Biochemist: The target is heat shock protein 15 from Pseudomonadota: MEERIRLDKWLWAARFFKTRQLAVEAIQGGKVHYKGQRVKPSRTVDIGAEVRITQGEVERVVIVKGLSKQRRPASEARLLYQETEESVRRREEMAEMRRMEAPRPGMRPTKRERRKIVRFKGKNMV

The starting binder is this nanobody: QVQLVESGGGVVQTGDSLMLSCTVSGHIPKASTIGWFRQTPRKQREFVAAINLLFGTTIYGNSVKGRFTVSRDNAKNMVYLRMNSLKPEDTAVYFCAVARDPVTLTKKPEDYAYWGQGTQVTVSS

Predicted starting complex, target first:
């Protein structure tokens, strides 16, 4: 029997969401794209597929490496995927932008700093 | 260091079942993928089935889907290939091997290493 794993189950098994229902809601809410497209939660997952997951302000793009019907401990679940280098870089860039936005003791952001942050976020769209 | 040894081959009749074993010795990652391949004298190695040892997930080649089952016994360091409803076309040398990227379920022979010596399966008409 060939293993067929639904996207909602895979996201749960890989520990992107605490429950399968939360994974379903994320897919239906447009927070998950499979091979660049919105899909149904029932979409069968392929090895090598690209999955984009948005959780709050954080976006991760991962490549499916493995399949599991079980939710195993985090150290094992991380083996099911590999985040792309581009995704890691984008997350690091967004974290840097948030540090530039945060008030420092005794400082307020200038108009230039606010305009820069807005332009960077708009320009970071693909 | 890492060695895989196939066993259980033989001569059987069309419609019979046979179970092959792959014994793994040496250390491999817990999340390793073990694949079964087969080869006839005139053809390239054909993917048969693979299983991930940690996750238990499996994939099958199209020609054996529904007839063959791959399974594992991690306590014994063994992987099995149960072959049902055998046909003359299943006649081949069967090999097991370890995927180079442990977790990946792959059908490509070039993605595998530590090939066993193989075991002959012959299915008579």
């Amino acid at each position: 029997m060939e293993e067929r794993i639904r996207l909602d189950k895979w996201l749960w098994a890989a520990r992107f969401f605490k429950t399968r229902q939360l994974a379903v809601e994320a897919i239906q809410g447009g927070k998950v794209h499979y091979k660049g497209q919105r899909v149904k939660p029932s979409r069968t997952v392929d090895i090598g597929a690209e999955v984009r997951i948005t959780q709050g302000e954080v976006e991760r793009v991962v490549i499916v490496k493995g399949l599991s019907k079980q939710r195993r401990p985090a150290s094992e679940a991380r083996l099911l995927y590999q985040e792309t280098e581009e995704s890691v870089r984008r997350r690091e860039e967004m974290a840097e932008m948030r540090r530039m936005e945060a008030p420092r003791p005794g400082m307020r952001p200038t108009k230039r700093e606010r305009r820069k942050i807005v332009r960077f976020k708009g320009k970071n769209m693909v | 260091q890492v060695q895989l040894v196939e066993s259980g081959g033989g001569v059987v009749q069309t419609g019979d079942s046979l179970m092959l074993s792959c014994t793994v010795s040496g250390h491999i990652p817990k999340a390793s993928t073990i694949g079964w391949f087969r080869q006839t004298p005139r053809k390239q190695r054909e993917f048969v089935a693979a299983i991930n040892l940690l996750f238990g997930t499996t994939i099958y080649g199209n020609s054996v889907k529904g007839r063959f089952t791959v399974s594992r016994d991690n306590a014994k360091n063994m992987v099995y290939l149960r072959m049902n409803s055998l046909k003359p076309e299943d006649t081949a040398v069967y090999f097991c091997a370890v995927a180079r990227d442990p977790v990946t379920l792959t059908k490509k022979p070039e993605d595998y290493a530590y090939w066993g010596q193989g075991t002959q399966v012959t299915v008579s008409s």

Where does it sit?

Structural biologist: On the target's loop residues Met1 to Ile5, Ile47, Lys65 to Lys69 and Arg72, and its helical residues Glu76, Leu79 and Leu80. Numbering runs sequentially along each chain, without an antibody scheme. The structures and binding changes all come from a model that predicts and scores each interface, not from measurement.

Biochemist: What does F55Y do in the binder's CDR2?

Structural biologist: Phe55 rests against target Ser68, Arg72, Leu79 and Leu80. The calculation strongly disfavors tyrosine and cannot place the mutant reliably. This partly hydrophobic site may not accommodate an added hydroxyl.

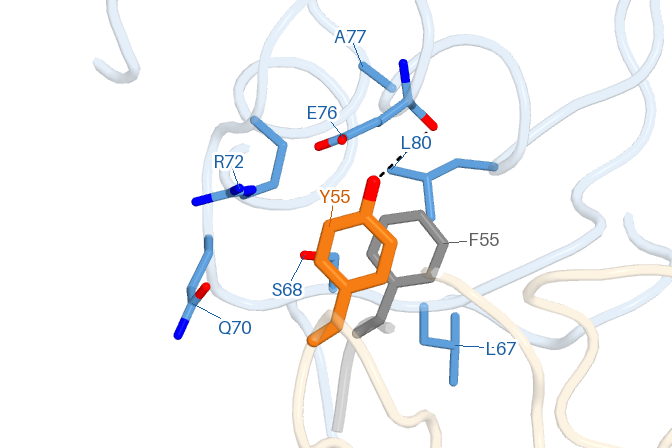
F55Y, with the old side chain gray, the new one orange, and target residues including Ser68, Arg72 and Leu80 blue. These views use one predicted model apiece and draw its polar contacts as dashes; the text goes by what most predictions agree on, which may be fewer bonds.

Biochemist: And K30R in CDR1 with T104L in CDR3?

Structural biologist: Lys30 only grazes target Glu76, as Thr104 does target Ile47 and Lys65. Predicted affinity increases, making this the current lead. Arg30 forms a salt bridge with Glu76, Leu104 lies against target Lys65, and binder Leu105 gains a hydrogen bond to that lysine, backbone to backbone. Either mutation could be responsible.

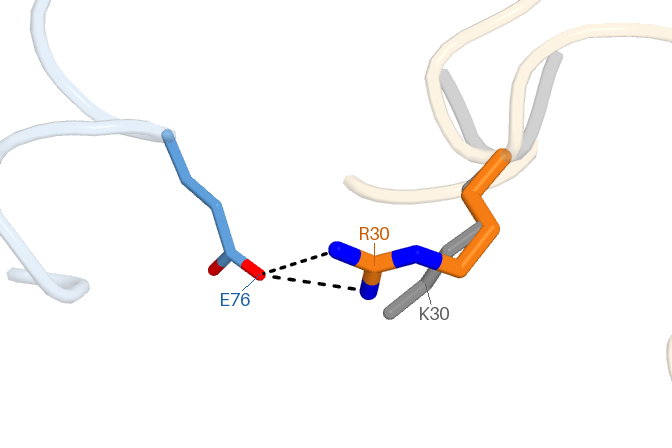
K30R beside target Glu76.

Biochemist: What about F55L with G56I?

Structural biologist: In the current lead, Phe55 touches target Ser68, Arg72 and Leu80, while Gly56 has no consistent partner. The mutant is a much poorer predicted binder, with no dependable placement. Losing the ring or crowding the loop at the glycine might explain it.

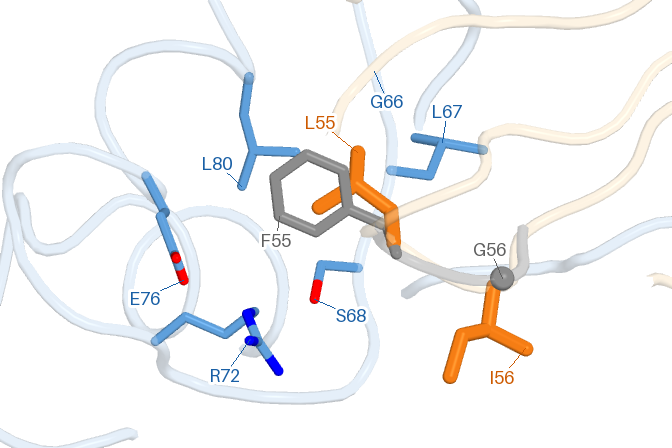
F55L and G56I overlaid on the earlier design's pose, near target Leu67, Ser68, Arg72 and Leu80.

Biochemist: How does T57F fare in CDR2?

Structural biologist: Thr57 contacts target Glu3 and Leu67 and hydrogen-bonds to the latter's backbone. The mutation is predicted to be neutral and is not kept. The ring spreads over target Glu3, Arg4, Ile5, Leu67, Ser68 and Lys69, and binder Thr58 gains a hydrogen bond from its backbone to Glu3. These gains may just offset the lost hydroxyl.

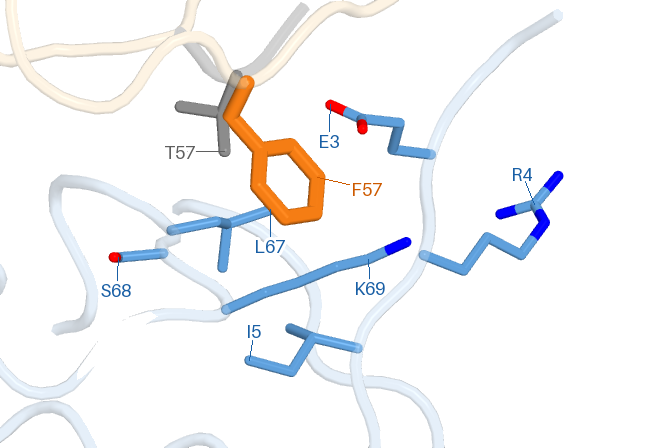
T57F among target Glu3 to Ile5 and Leu67 to Lys69.

Biochemist: And F55M?

Structural biologist: This replaces the ring lying against target Ser68, Arg72 and Leu80. Predicted affinity decreases sharply, and no convincing complex emerges. Methionine is hydrophobic, but its flexible chain probably cannot stand in for a flat, rigid ring.

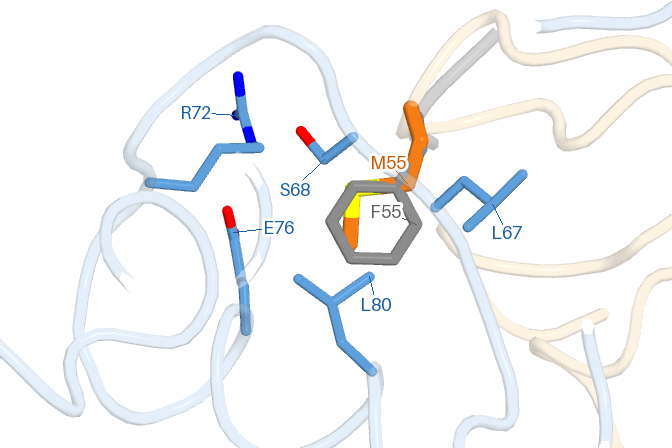
F55M near target Ser68, Arg72 and Leu80.

Biochemist: What happens with F55V plus T58W?

Structural biologist: Phe55 has those same partners, and Thr58 shares a main-chain hydrogen bond with target Glu3. The pair is far inferior by the score, and the binder's position becomes uncertain. Valine is probably too short to fill the site, though tryptophan may contribute.

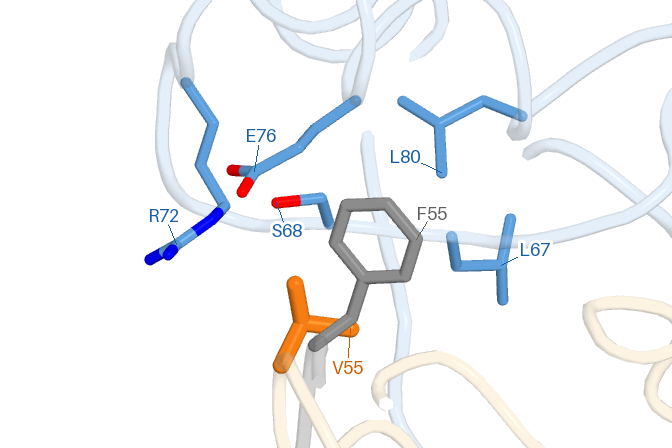
F55V superimposed on the earlier design's pose, near target Ser68, Arg72 and Leu80.

Biochemist: What about A99P in CDR3?

Structural biologist: Ala99 makes no lasting contact with the target. The mutant is favored by the calculation and becomes the current lead. Pro99 makes none either, so contacts don't explain the gain. Proline restricts the backbone and may hold CDR3 in a suitable shape.

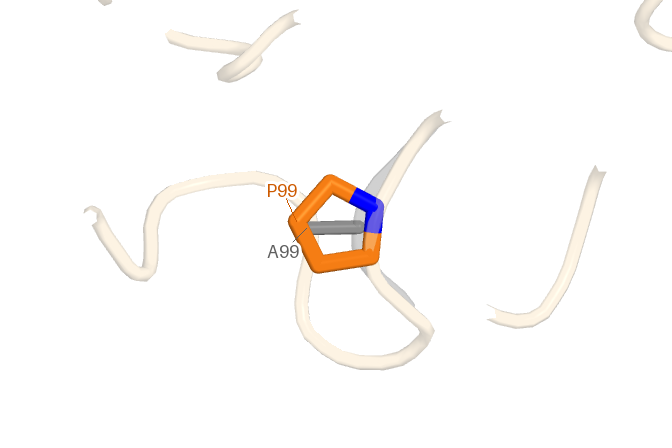
A99P, with no target residue near enough to draw.

Biochemist: And L105K?

Structural biologist: Leu105 nestles against target Ile47 and Leu67, besides its backbone bond to target Lys65. Lysine is predicted to be highly deleterious, leaving no trustworthy docking. Burying a charge against two hydrophobic residues is likely costly.

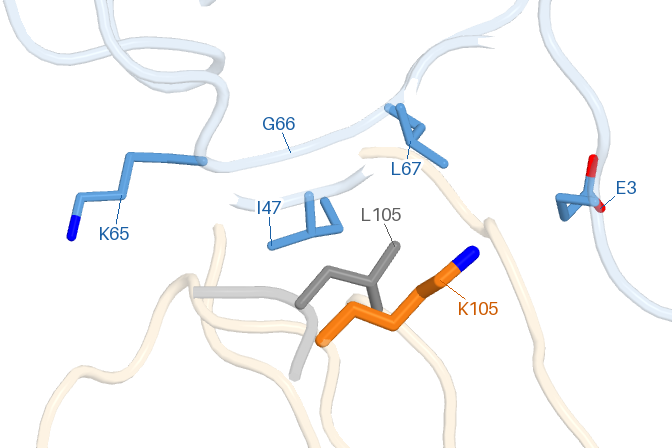
L105K near target Ile47, Lys65 and Leu67.

Biochemist: What do T58E and V103D do together?

Structural biologist: Thr58 has its backbone bond to target Glu3, and Val103 touches target Leu79. Predicted affinity decreases greatly. Glu58 merely brushes target Glu2 and Glu3, and binder Leu105 loses contact with target Leu67. Asp103 still meets Leu79 and adds a salt bridge to target Lys65, apparently too little compensation. Neither mutation can be blamed alone.

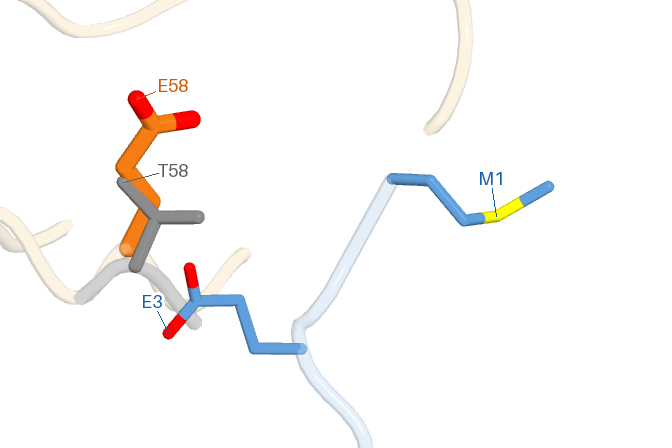
T58E beside target Met1 and Glu3.

Biochemist: And F55L by itself?

Structural biologist: Phe55 now contacts target Ser68, Arg72, Glu76, Leu79 and Leu80. Leucine is heavily disfavored by the calculation, which settles on no clear arrangement. That happens with Gly56 intact, suggesting the ring itself matters.

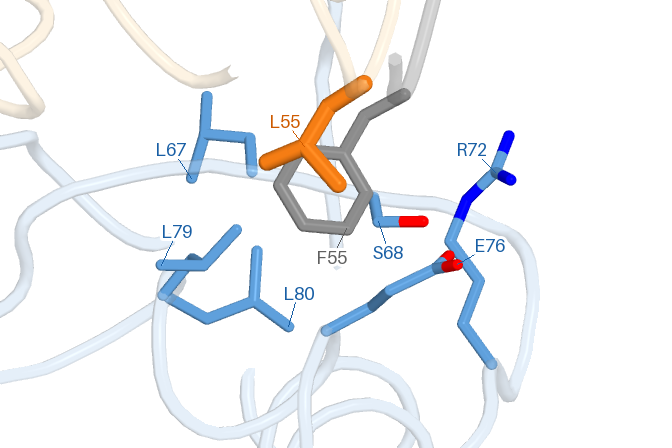
F55L among target Ser68, Arg72, Glu76, Leu79 and Leu80.

Biochemist: What about L54F next door?

Structural biologist: Leu54 leans on target Arg72 and Glu76. The mutant is a far poorer predicted binder and cannot be positioned with confidence. The larger ring may not fit beside the helix.

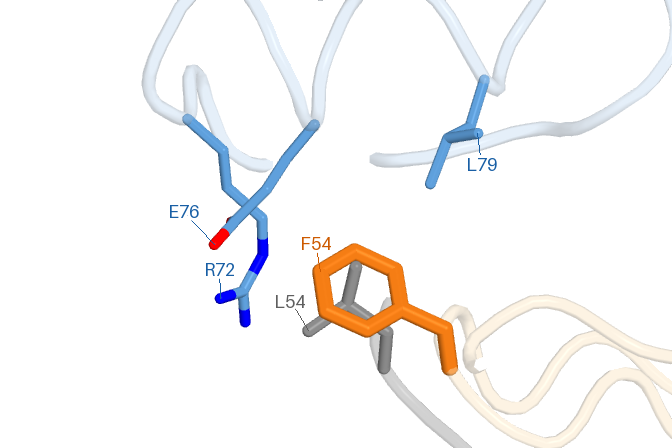
L54F near target Arg72, Glu76 and Leu79.

Biochemist: What if R30K and L104T restore the starting residues?

Structural biologist: In the current lead, Arg30 has no stable partner, while Leu104 contacts target Lys65. The reversal is inferior by the score, so both stay. Lys30 forms a salt bridge to target Glu76, but Thr104 hardly reaches Lys65. That hints that leucine's packing matters more, although no mutant separates the two.

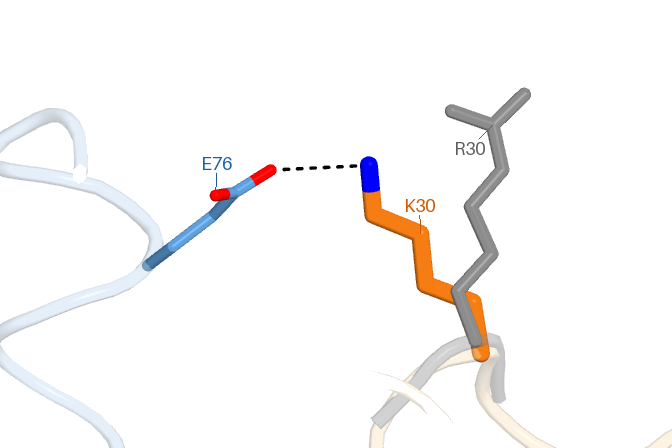
R30K beside target Glu76.

Biochemist: And T57S?

Structural biologist: Thr57 here touches target Glu3, Leu67 and Ser68 and bonds to Leu67's backbone. Predicted affinity is essentially unchanged, and the current lead stands. Serine keeps the hydrogen bond and the Leu67 contact, so threonine's methyl seems dispensable.

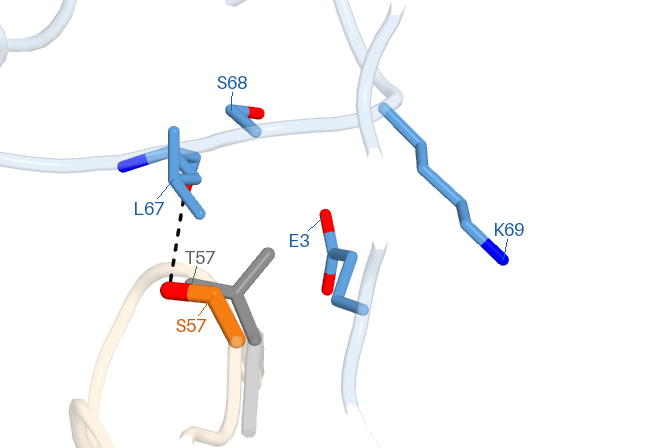
T57S near target Glu3, Leu67 and Ser68.

Biochemist: How does T57F fare with Pro99 present?

Structural biologist: It replaces that same threonine and its bond to target Leu67. This time it is predicted to be beneficial and joins the current lead. The ring again spans target Glu3 to Ile5 and Leu67 to Lys69, while binder Thr58's backbone bond shifts from Glu3's backbone to its side chain. Pro99 may let this broader packing pay off, but the ring's partners are the same as before and don't explain the difference.

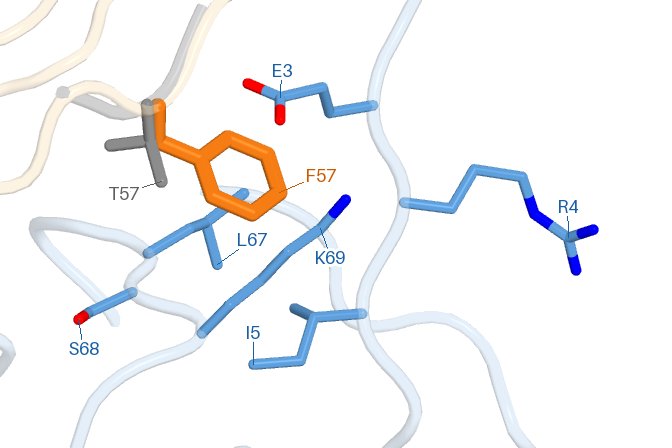
T57F with target Glu3 to Ile5 and Leu67 to Lys69.

Biochemist: What about D101T in CDR3?

Structural biologist: Asp101 forms a salt bridge with target Lys65. The mutant is markedly inferior by the score. Thr101 holds no regular contact, while binder Ile59 gains packing and binder Lys107 a salt bridge, both with target Glu2. These apparently cannot replace the original charge pair.

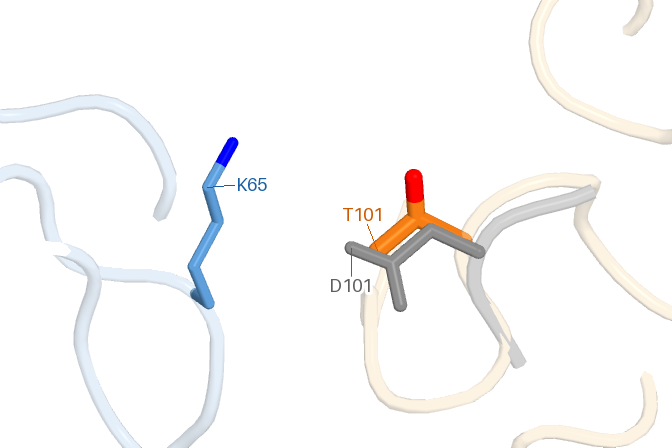
D101T beside target Lys65.

Biochemist: And L54K?

Structural biologist: Leu54 still lies against target Arg72 and Glu76. Lysine is predicted to be severely deleterious, with no reliable binding mode. It could in principle pair with Glu76, but repulsion from Arg72 and loss of leucine's snug fit may dominate.

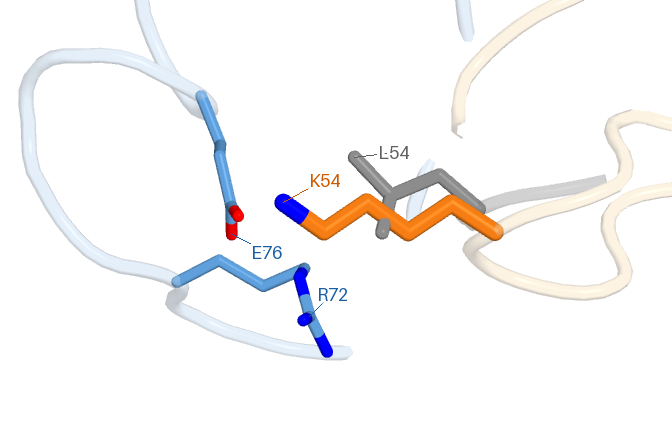
L54K overlaid on the earlier design's pose, beside target Arg72 and Glu76.

Biochemist: Which design comes out best overall?

Structural biologist: The one carrying K30R, T57F, A99P and T104L, a far better predicted binder than the start, with a confidently modelled interface: QVQLVESGGGVVQTGDSLMLSCTVSGHIPRASTIGWFRQTPRKQREFVAAINLLFGFTIYGNSVKGRFTVSRDNAKNMVYLRMNSLKPEDTAVYFCAVPRDPVLLTKKPEDYAYWGQGTQVTVSS

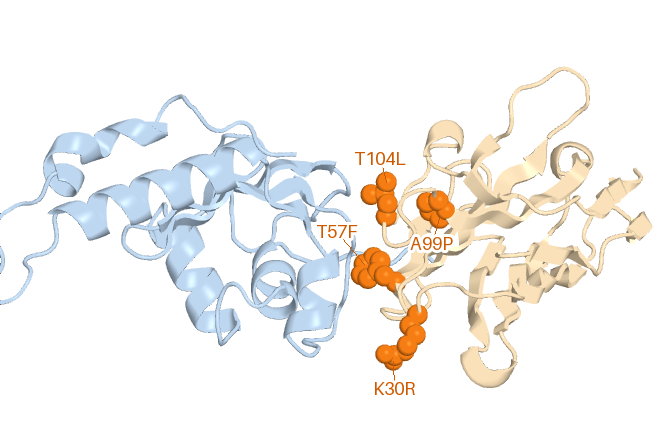
The whole final complex, with the target pale blue, the binder pale orange and side chains that differ from the start as orange spheres.

Biochemist: So what does this target want from a binder?

Structural biologist: The predictions favor closely fitted hydrophobic side chains in CDR2: Phe55 against target Ser68, Arg72, Leu79 and Leu80, and Leu54 against Arg72 and Glu76. Binder position 57 accepts a small hydroxyl residue, but with proline at 99 it does better as phenylalanine, spanning the target's N-terminal segment and Leu67 loop.

In CDR3, they favor engaging target Lys65 through Asp101's charge, Leu104's side chain and Leu105's backbone, with Leu105 also covering target Ile47 and Leu67, and Val103 covering target Leu79. Binder Arg30 can pair with target Glu76, though it sits near the like-charged Arg72 and its own contribution is unresolved. The binder's framework Tyr60 and Lys65 meet target Glu2, but no mutant tests them.

The predictions argue against replacing Phe55, even with tyrosine, leucine or methionine, and against phenylalanine or lysine at 54, lysine at 105, acids at 58 and 103 together, or giving up Asp101's salt bridge.